# Substitutions in a nanobody directed at a Dialister DUF1659 protein

The target is a DUF1659 domain-containing protein from Dialister, possibly a single domain of it: MAVKKEAYDVKVQIRFENGTNSYGKTAVKTMSLGQIKLGATDQELLDAGTALAGLSSMPLAGIRRIDTGDLVEG

The starting binder is a 120-residue nanobody (VHH): QVQLQESGGGLVQAGGSLRLSCAASGSDFIIFLMGWYRQAPGKQRELVAAIMRSGLPFYANSVKGRFTISRDNAANTVYLQMNSLKPEDTAVYYCNVIEAPSPGGLDPYWGQGTQVTVSS

Backbone model:
């Protein structure tokens, strides 16, 4: 039986640079957006996330897509 | 330049509903993204929901399952249906549109804001 992932959730995180932590590394602040349709493309999420990030004065660290799914036997 | 007209705010009891509208006019380019932000007294402005021209919506976790964003591309109008309202939703709600492409990149425009007050 083949194992497959059945996706059921998509989230996008807009990650901003938020100063320097106690170890001298860039600290990150995250804005999380949910209820994203499973069929949303990576390009759509990058475009929207980048546009939303532009409204903030904080430097953009990155856009992250998170897919969640159950592992099942096919 | 894009002009934004918000409407639909007001006073409502907890558990109630409101529908916000925002019409954009004067756009010379595609309105790529439309959305709603809110700011409560003493707090920073936060994103509530946004929607792409394609209809793909995005929601903050705090409004998950309670609010629905939609847009009418022919009318350049964005809507926010707010259900199951809580006192914590009390804020000034600002319409935002992002016009693109433009020579200088993405051009954001903001409405004047509409007050939403949820009483317990």
């Amino acid at each position: 039986m083949a194992v497959k992932k059945e996706a059921y959730d998509v989230k996008v995180q807009i990650r901003f640079e938020n100063g320097t932590n106690s170890y001298g590394k860039t600290a990150v602040k995250t804005m999380s957006l949910g209820q994203i349709k499973l069929g949303a493309t990576d390009q759509e999420l990058l475009d929207a996330g980048t546009a939303l990030a532009g409204l903030s004065s904080m430097p953009l660290a990155g856009i992250r897509r998170i897919d969640t799914g159950d592992l099942v036997e096919g | 330049q894009v002009q934004l007209q918000e409407s639909g705010g007001g006073l409502v009891q907890a558990g109630g509903s409101l529908r916000l509208s925002c019409a954009a006019s004067g756009s010379d380019f595609i309105i790529f993204l439309m959305g709603w932000y809110r700011q409560a007294p003493g707090k920073q402005r936060e994103l509530v929901a946004a929607i792409m021209r394609s209809g793909l919506p995005f929601y903050a976790n705090s409004v998950k399952g309670r609010f629905t964003i939609s847009r009418d591309n022919a009318a350049n109008t964005v809507y926010l249906q707010m259900n199951s309202l809580k006192p914590e939703d009390t804020a000034v709600y600002y319409c935002n549109v992002i016009e693109a492409p433009s020579p200088g990149g993405l051009d954001p425009y903001w409405g004047q804001g509409t007050q939403v007050t949820v009483s317990s």

The site combines a helical face of the target, from Glu44 to Leu55, with a strand around target Met31 to Gly34 and the loop that follows. Numbering is sequential along each chain and follows no antibody scheme. Residues belong to the binder unless labelled as the target's.

All structures and binding effects described here are computed, and none is measured. Each variant is built on and compared with the reference, the best design so far, which is initially the starting binder.

## M52D and Y59F

In CDR2, Met52 rests against target Glu44 and Ala48, while Tyr59 contacts target Gln35 and forms a backbone-to-backbone hydrogen bond with target Gly34. Under these substitutions, predicted binding is far worse. No reliable pose emerges. Asp52 may be repelled by target Glu44, but its effect cannot be separated from that of Phe59.

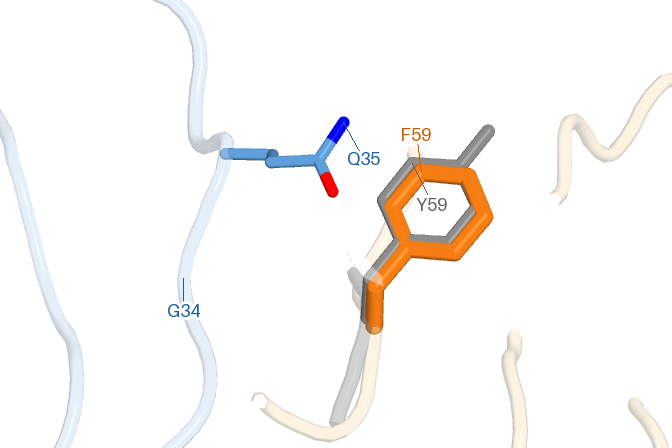
Y59F, with the variant overlaid on the reference pose, showing the old side chain in gray, the new one in orange and target Gly34 and Gln35 in blue. Here and below, any dashes link polar atoms that lie close in one sampled model; the discussion ignores those that don't recur across predictions.

## F32Y and N96K

Phe32 in CDR1 lies across target Asp47, Ala48 and Ala51, and Asn96 in CDR3 grazes target Leu55. Next to the reference, this variant is predicted to bind far worse. Its placement is uncertain, so contacts offer no explanation. A lysine charge near a hydrophobic leucine is one possible cost.

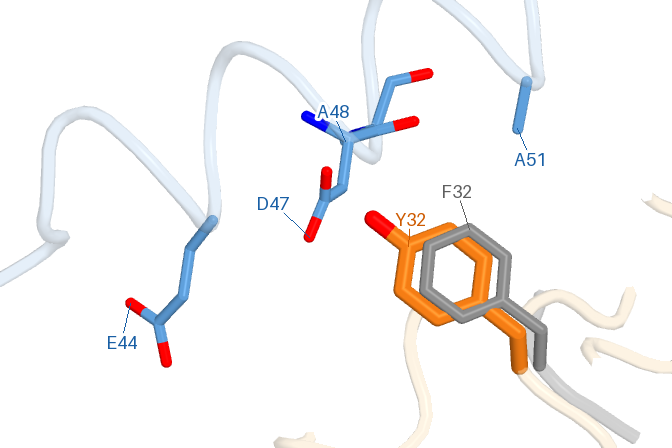
F32Y near target Glu44, Asp47, Ala48 and Ala51.

## Y59Q and L106M

Tyr59 adjoins target Gly34 and Gln35, and Leu106 in CDR3 covers target Ala51. On evaluation, this binder is expected to bind more weakly than the reference. Gln59 keeps the backbone bond and adds a hydrogen bond to target Gln35, while Met106 still meets target Ala51. However, framework Gly65 loses its backbone hydrogen bond to target Gln35, so the new polar contact may merely replace an existing one.

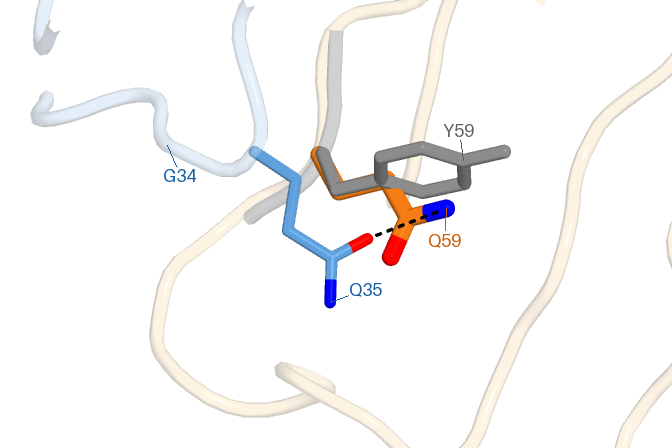
Y59Q beside target Gly34 and Gln35.

## Y59F and N96S

Tyr59 sits at the end of the target strand, and Asn96 lightly contacts target Leu55. The pair counts as a large loss in predicted binding. The complex cannot be modelled with confidence. Although phenylalanine retains the ring, the missing hydroxyl or the shorter side chain at 96 may disturb the binder's own structure.

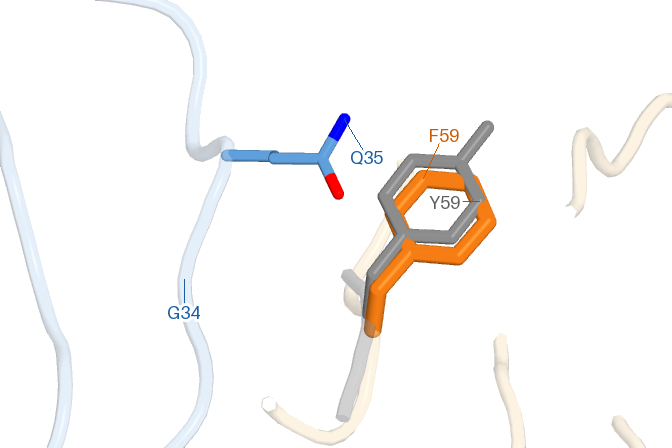
Y59F next to target Gly34 and Gln35.

## S54A and G55S

In CDR2, Ser54 brushes target Glu44 and Gly55 brushes target Lys37. Calculations indicate that these substitutions strongly disfavor complex formation. No dependable binding geometry results. Such marginal contacts hardly explain the loss, but glycine permits backbone angles that serine resists, so the turn may be strained.

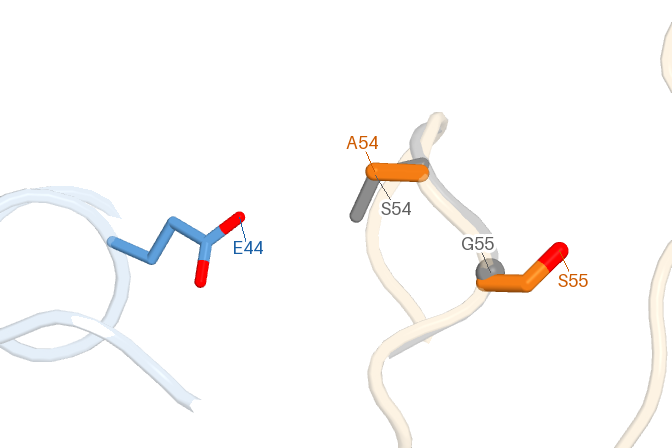
S54A and G55S near target Glu44.

## F58Y and Y59L

Phe58 in CDR2 fills a hydrophobic patch of target Leu33, Ile36, Leu45 and Ala48, next to the backbone bond made by Tyr59. The binder bearing both substitutions is predicted to hold the target far less well than the reference. Its pose is unresolved. Burying a hydroxyl in this patch could be costly, as could removing the ring at 59.

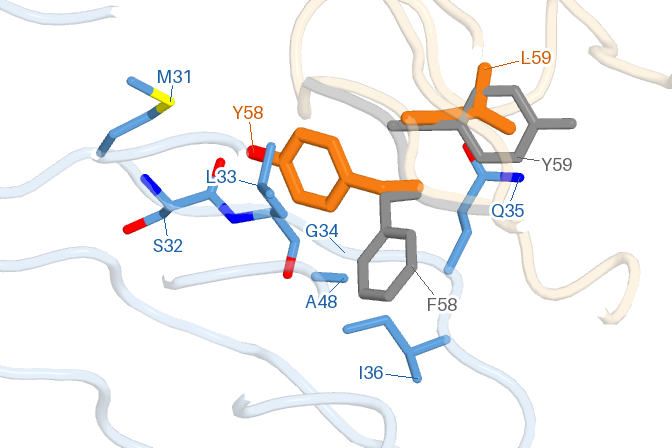
F58Y and Y59L, overlaid on the reference pose, with target Met31 through Ile36 and Ala48.

## L33F and M52K

Leu33 in CDR1 contacts target Ala48 and Leu52, and Met52 contacts target Glu44 and Ala48. With these changes, modelled binding is much poorer. No credible complex forms. Phenylalanine may crowd the helix, and any attraction of lysine to target Glu44 is evidently insufficient to rescue the pair.

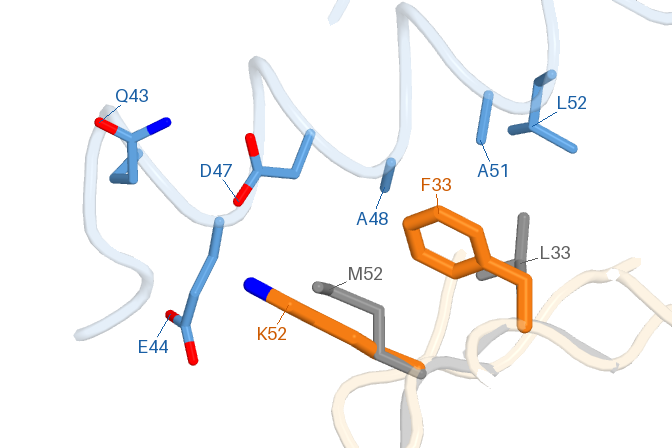
L33F and M52K, overlaid on the reference pose, with target Gln43, Glu44, Asp47, Ala48, Ala51 and Leu52.

## Y59D and N96K

Tyr59 meets target Gly34 and Gln35, while Asn96 lies at the edge of target Leu55. Relative to the reference, the variant binds far worse in the prediction. Its orientation remains undetermined. Both substitutions introduce charges beside uncharged target residues, which may carry a desolvation cost.

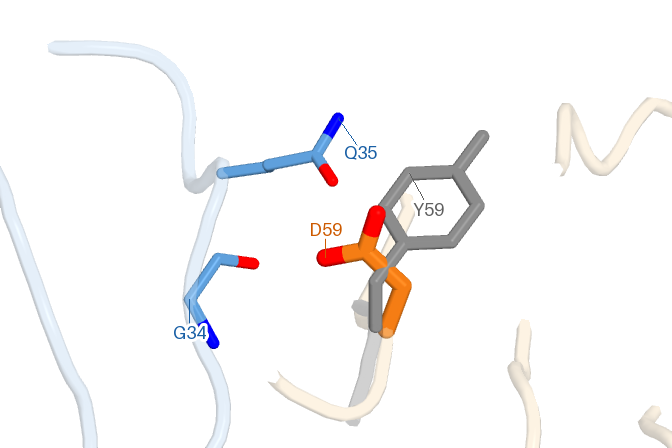
Y59D, overlaid on the reference pose, with target Gly34 and Gln35.

## F58Y and Y59F

Phe58 occupies the patch between the target's strand and helix, and Tyr59 bonds to the strand. Once evaluated, this binder shows much weaker predicted binding than the reference. No trustworthy pose is found. The exchange only moves a hydroxyl between neighboring rings, which suggests that its location matters, although either change could be responsible.

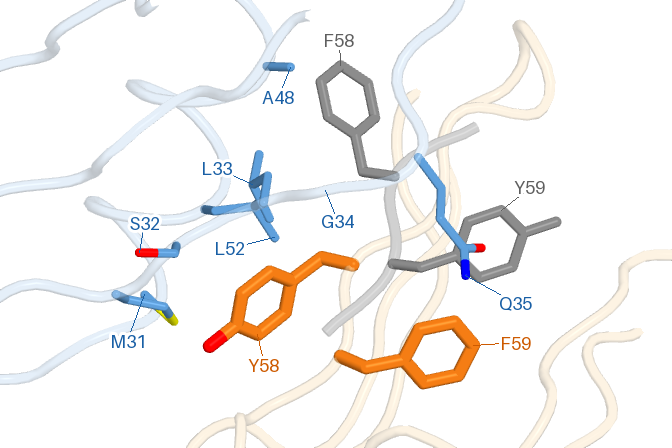
F58Y and Y59F with target Met31 through Gln35, Ala48 and Leu52.

## A100R and P108Y

In CDR3, Ala100 has no persistent contact with the target, and Pro108 touches target Leu55. The pair amounts to a gain in predicted binding and becomes the reference.

Tyr108 lies against target Gly54 and Leu55 and hydrogen-bonds to the backbone of target Ala51, while Arg100 just reaches target Asp47. Broader coverage of the helix and a complementary charge plausibly outweigh two lost contacts, framework Leu47 with target Leu52 and Ile98 with target Leu55.

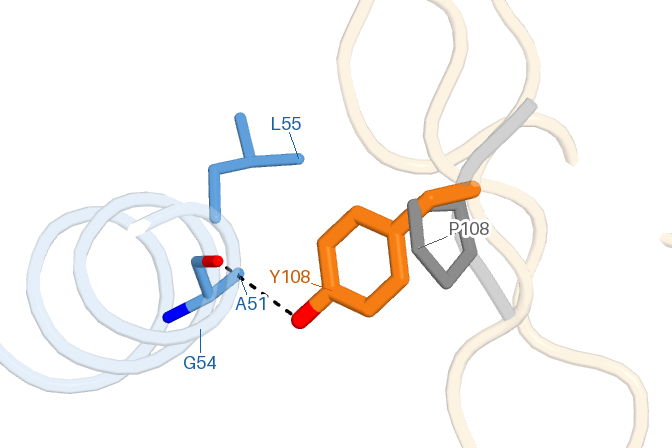
P108Y with target Ala51, Gly54 and Leu55.

## F32A and L56D

Phe32 spans target Asp47, Ala48 and Ala51, and Leu56 in CDR2 contacts target Lys37, Ala40 and Glu44. The calculations show this pair strongly disfavoring the complex.

The binder repositions. Ala32 keeps only target Asp47, while Asp56 meets target Ile36 and Lys37 and hydrogen-bonds to the latter's backbone. Leu47 leaves target Met31 and Leu33. Arg100 gains a salt bridge to target Asp47, but the new polar contacts apparently cannot replace the lost hydrophobic surface.

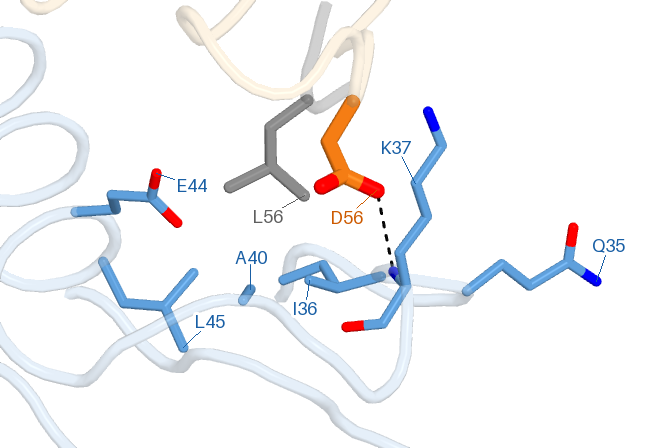
L56D with target Gln35, Ile36, Lys37, Ala40, Glu44 and Leu45.

## I30P and F58M

Ile30 in CDR1 makes no lasting target contact, whereas Phe58 touches target Leu33, Ile36, Leu45 and Ala48. The binder carrying these substitutions is expected to bind better than the reference, and replaces it.

Met58 retains all of those partners except target Leu45, Pro30 stays off the interface, and Arg100 forms a salt bridge with target Asp47. Flexible methionine may fit the patch more easily, or proline may stiffen CDR1.

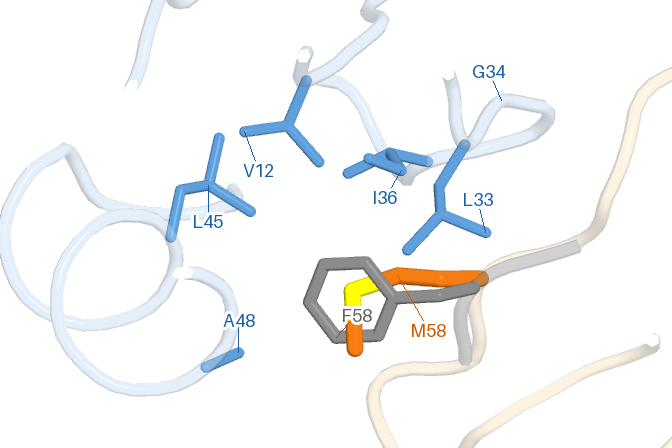
F58M with target Val12, Leu33, Gly34, Ile36, Leu45 and Ala48.

## F32Y and L33N

Phe32 and Leu33 together cover target Asp47, Ala48, Ala51 and Leu52. Under these substitutions, computed binding deteriorates sharply. The binder moves, Tyr32 disengages, and Asn33 only skims target Ala51. Ala50, Met52 and Leu56 each lose a contact too. A polar amide probably suits this nonpolar stretch of helix poorly.

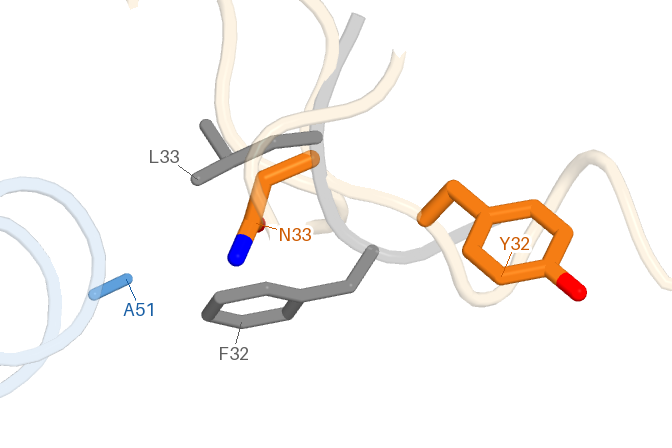
F32Y and L33N with target Ala51, the reference binder overlaid on the new pose.

## F32Y and L33T

Phe32 lies along the target helix, with Leu33 against target Ala48 and Leu52. Compared with the reference, this variant is predicted to bind far worse.

Tyr32 keeps only target Ala51, and Thr33 is in marginal contact with target Ala51 and Leu52. Met52 and Leu56 lose target Glu44, and the Arg100 salt bridge disappears. Polarity at 33 is again a plausible cause, though Tyr32 accompanies it both times.

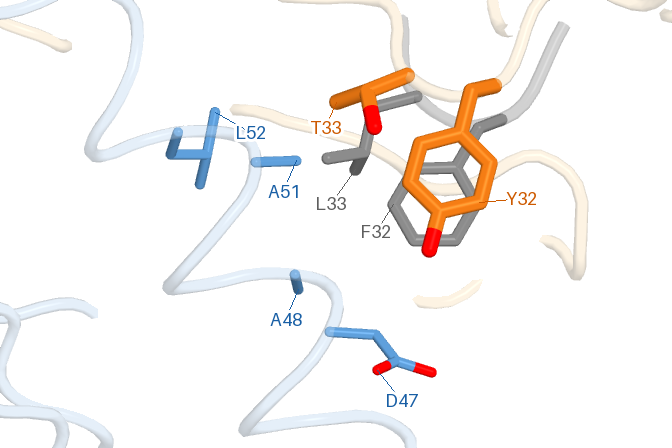
F32Y and L33T with target Asp47, Ala48, Ala51 and Leu52.

## L33I and P57A

Leu33 contacts target Ala48 and Leu52, while Pro57 in CDR2 grazes target Gln35, Ile36 and Lys37. Evaluation predicts stronger binding than for the reference, and both substitutions are carried forward.

Ile33 keeps the same partners, and Ala57 lightly meets target Gly34, Gln35 and Ile36. Phe32 loses target Ala48, Lys64 loses target Gln35, and the Arg100 salt bridge opens. The contacts do not explain the gain, which may reflect backbone preferences.

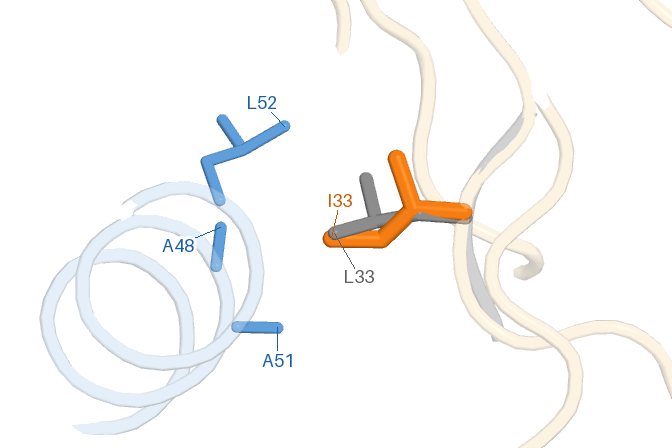
L33I with target Ala48, Ala51 and Leu52.

## M52R and L56M

Met52 touches target Glu44 and Ala48, and Leu56 touches target Lys37, Ala40 and Glu44. This pair ranks as a major setback for predicted binding. The binder adopts a different position, in which neither new residue holds a contact. As with aspartate and lysine, a charge at 52 may be hard to accommodate, although Met56 could contribute.

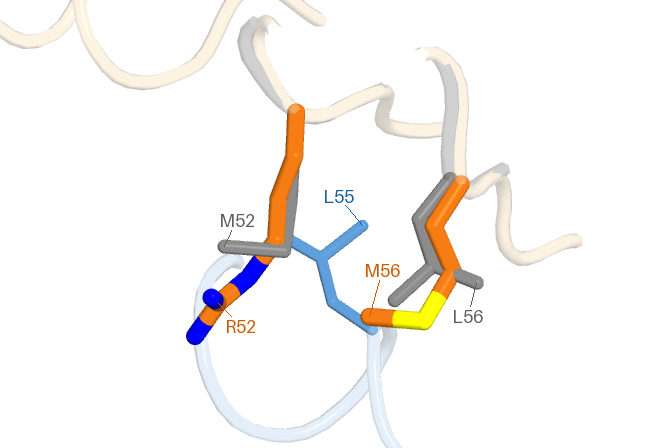
M52R and L56M with target Leu55, the reference binder overlaid on the new pose.

## I33V and Y108H

Ile33 rests against target Ala48 and Leu52, and Tyr108 in the current reference contacts only target Leu55. Calculations indicate that the pair is roughly neutral toward complex formation, and the reference stands.

His108 preserves the contact with target Leu55, while Val33 only brushes target Ala51 and Leu52. Phe32 loses target Asp47, and Met52 loses target Glu44. Valine resembles threonine in shape, so its tolerance suggests that nonpolar character matters at 33.

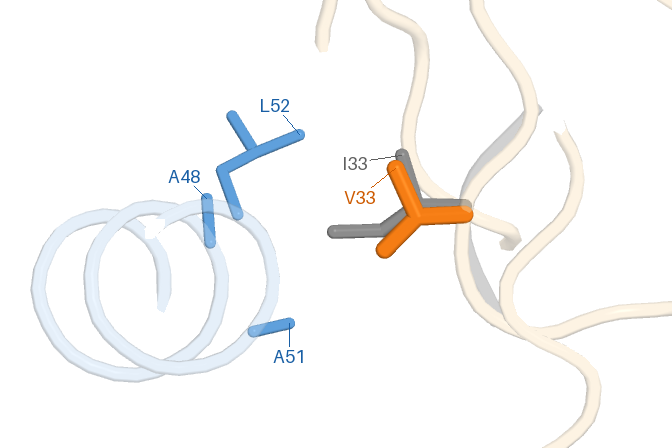
I33V with target Ala48, Ala51 and Leu52.

## A50F and Y59V

Ala50 in CDR2 touches target Leu52, and Tyr59 adjoins target Gly34 and Gln35. The binder bearing these changes is predicted to associate far less well than the reference.

Val59 keeps both interactions, and Phe50 reaches target Leu33, Ala48 and Leu52. New contacts include a salt bridge from Lys64 to target Asp9. However, Ile33 loses target Leu52 and Met58 loses target Ala48, so the added ring may displace its neighbors. Losing Tyr59 may also contribute.

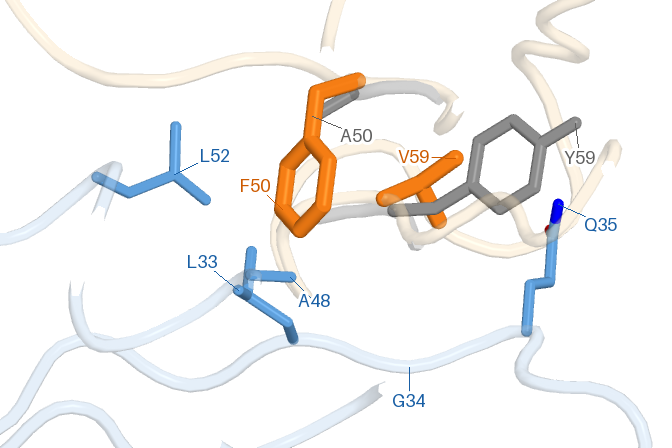
A50F and Y59V with target Leu33, Gly34, Gln35, Ala48 and Leu52.

## F32Y and M52A

Phe32 contacts target Asp47 and Ala51, and Met52 contacts target Glu44 and Ala48. Under these substitutions, predicted binding is essentially unaffected, and the reference is retained.

Tyr32 keeps both partners, adds target Ala48 and hydrogen-bonds to its backbone. Ala52 leaves the interface, and Leu56 trades target Ala40 for target Leu45. Tyrosine may use the space that methionine vacates, so its earlier losses could reflect either crowding or the accompanying substitutions.

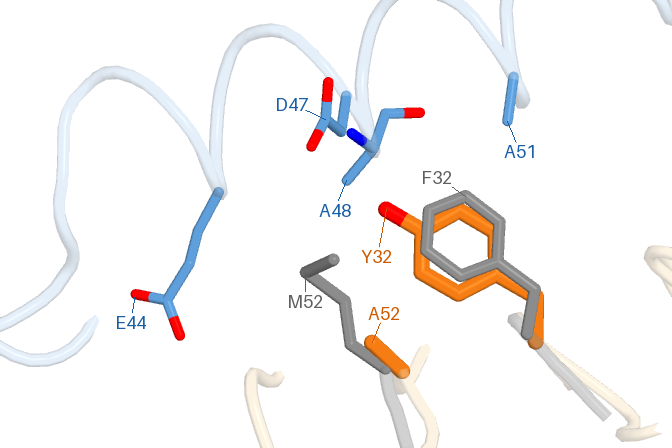
F32Y and M52A with target Glu44, Asp47, Ala48 and Ala51.

## The best design and what the target favors

The best design carries I30P, L33I, P57A, F58M, A100R and P108Y: QVQLQESGGGLVQAGGSLRLSCAASGSDFPIFIMGWYRQAPGKQRELVAAIMRSGLAMYANSVKGRFTISRDNAANTVYLQMNSLKPEDTAVYYCNVIERPSPGGLDYYWGQGTQVTVSS

Its predicted binding is far better than that of the starting binder, and its interface is modelled with confidence.

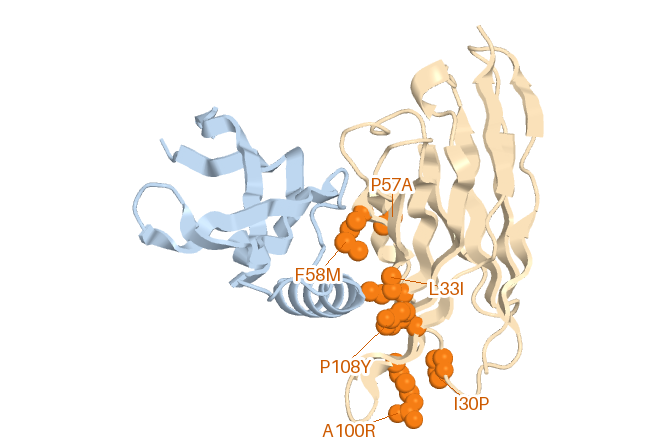
The final complex, with the target in pale blue, the binder in pale orange and side chains that differ from the start as orange spheres.

Because all substitutions come in pairs, individual preferences remain inferences. The predictions favor a largely hydrophobic surface against the target helix. This means an aromatic residue at 32, an aliphatic one at 33, a small one at 50 and a ring at 108, with framework Tyr37, Ile98 and Leu106 completing the cover around target Ala51 to Leu55.

Toward the target strand and loop, they favor framework Leu47, Leu56 and a nonpolar residue at 58, with methionine in the best design. The backbone hydrogen bonds from Tyr59 to target Gly34 and from Gly65 to target Gln35 are worth preserving, as is the tyrosine itself, since every variant replacing it fares worse. Arg100 is compatible with the site, but its salt bridge appears dispensable.

The predictions argue against charges at 52, 56 or 96, polar or aromatic residues at 33, added bulk at 50, tyrosine at 58 and changes to the Ser54–Gly55 turn. Overall, they favor a close nonpolar fit over additional contacts that unsettle existing ones.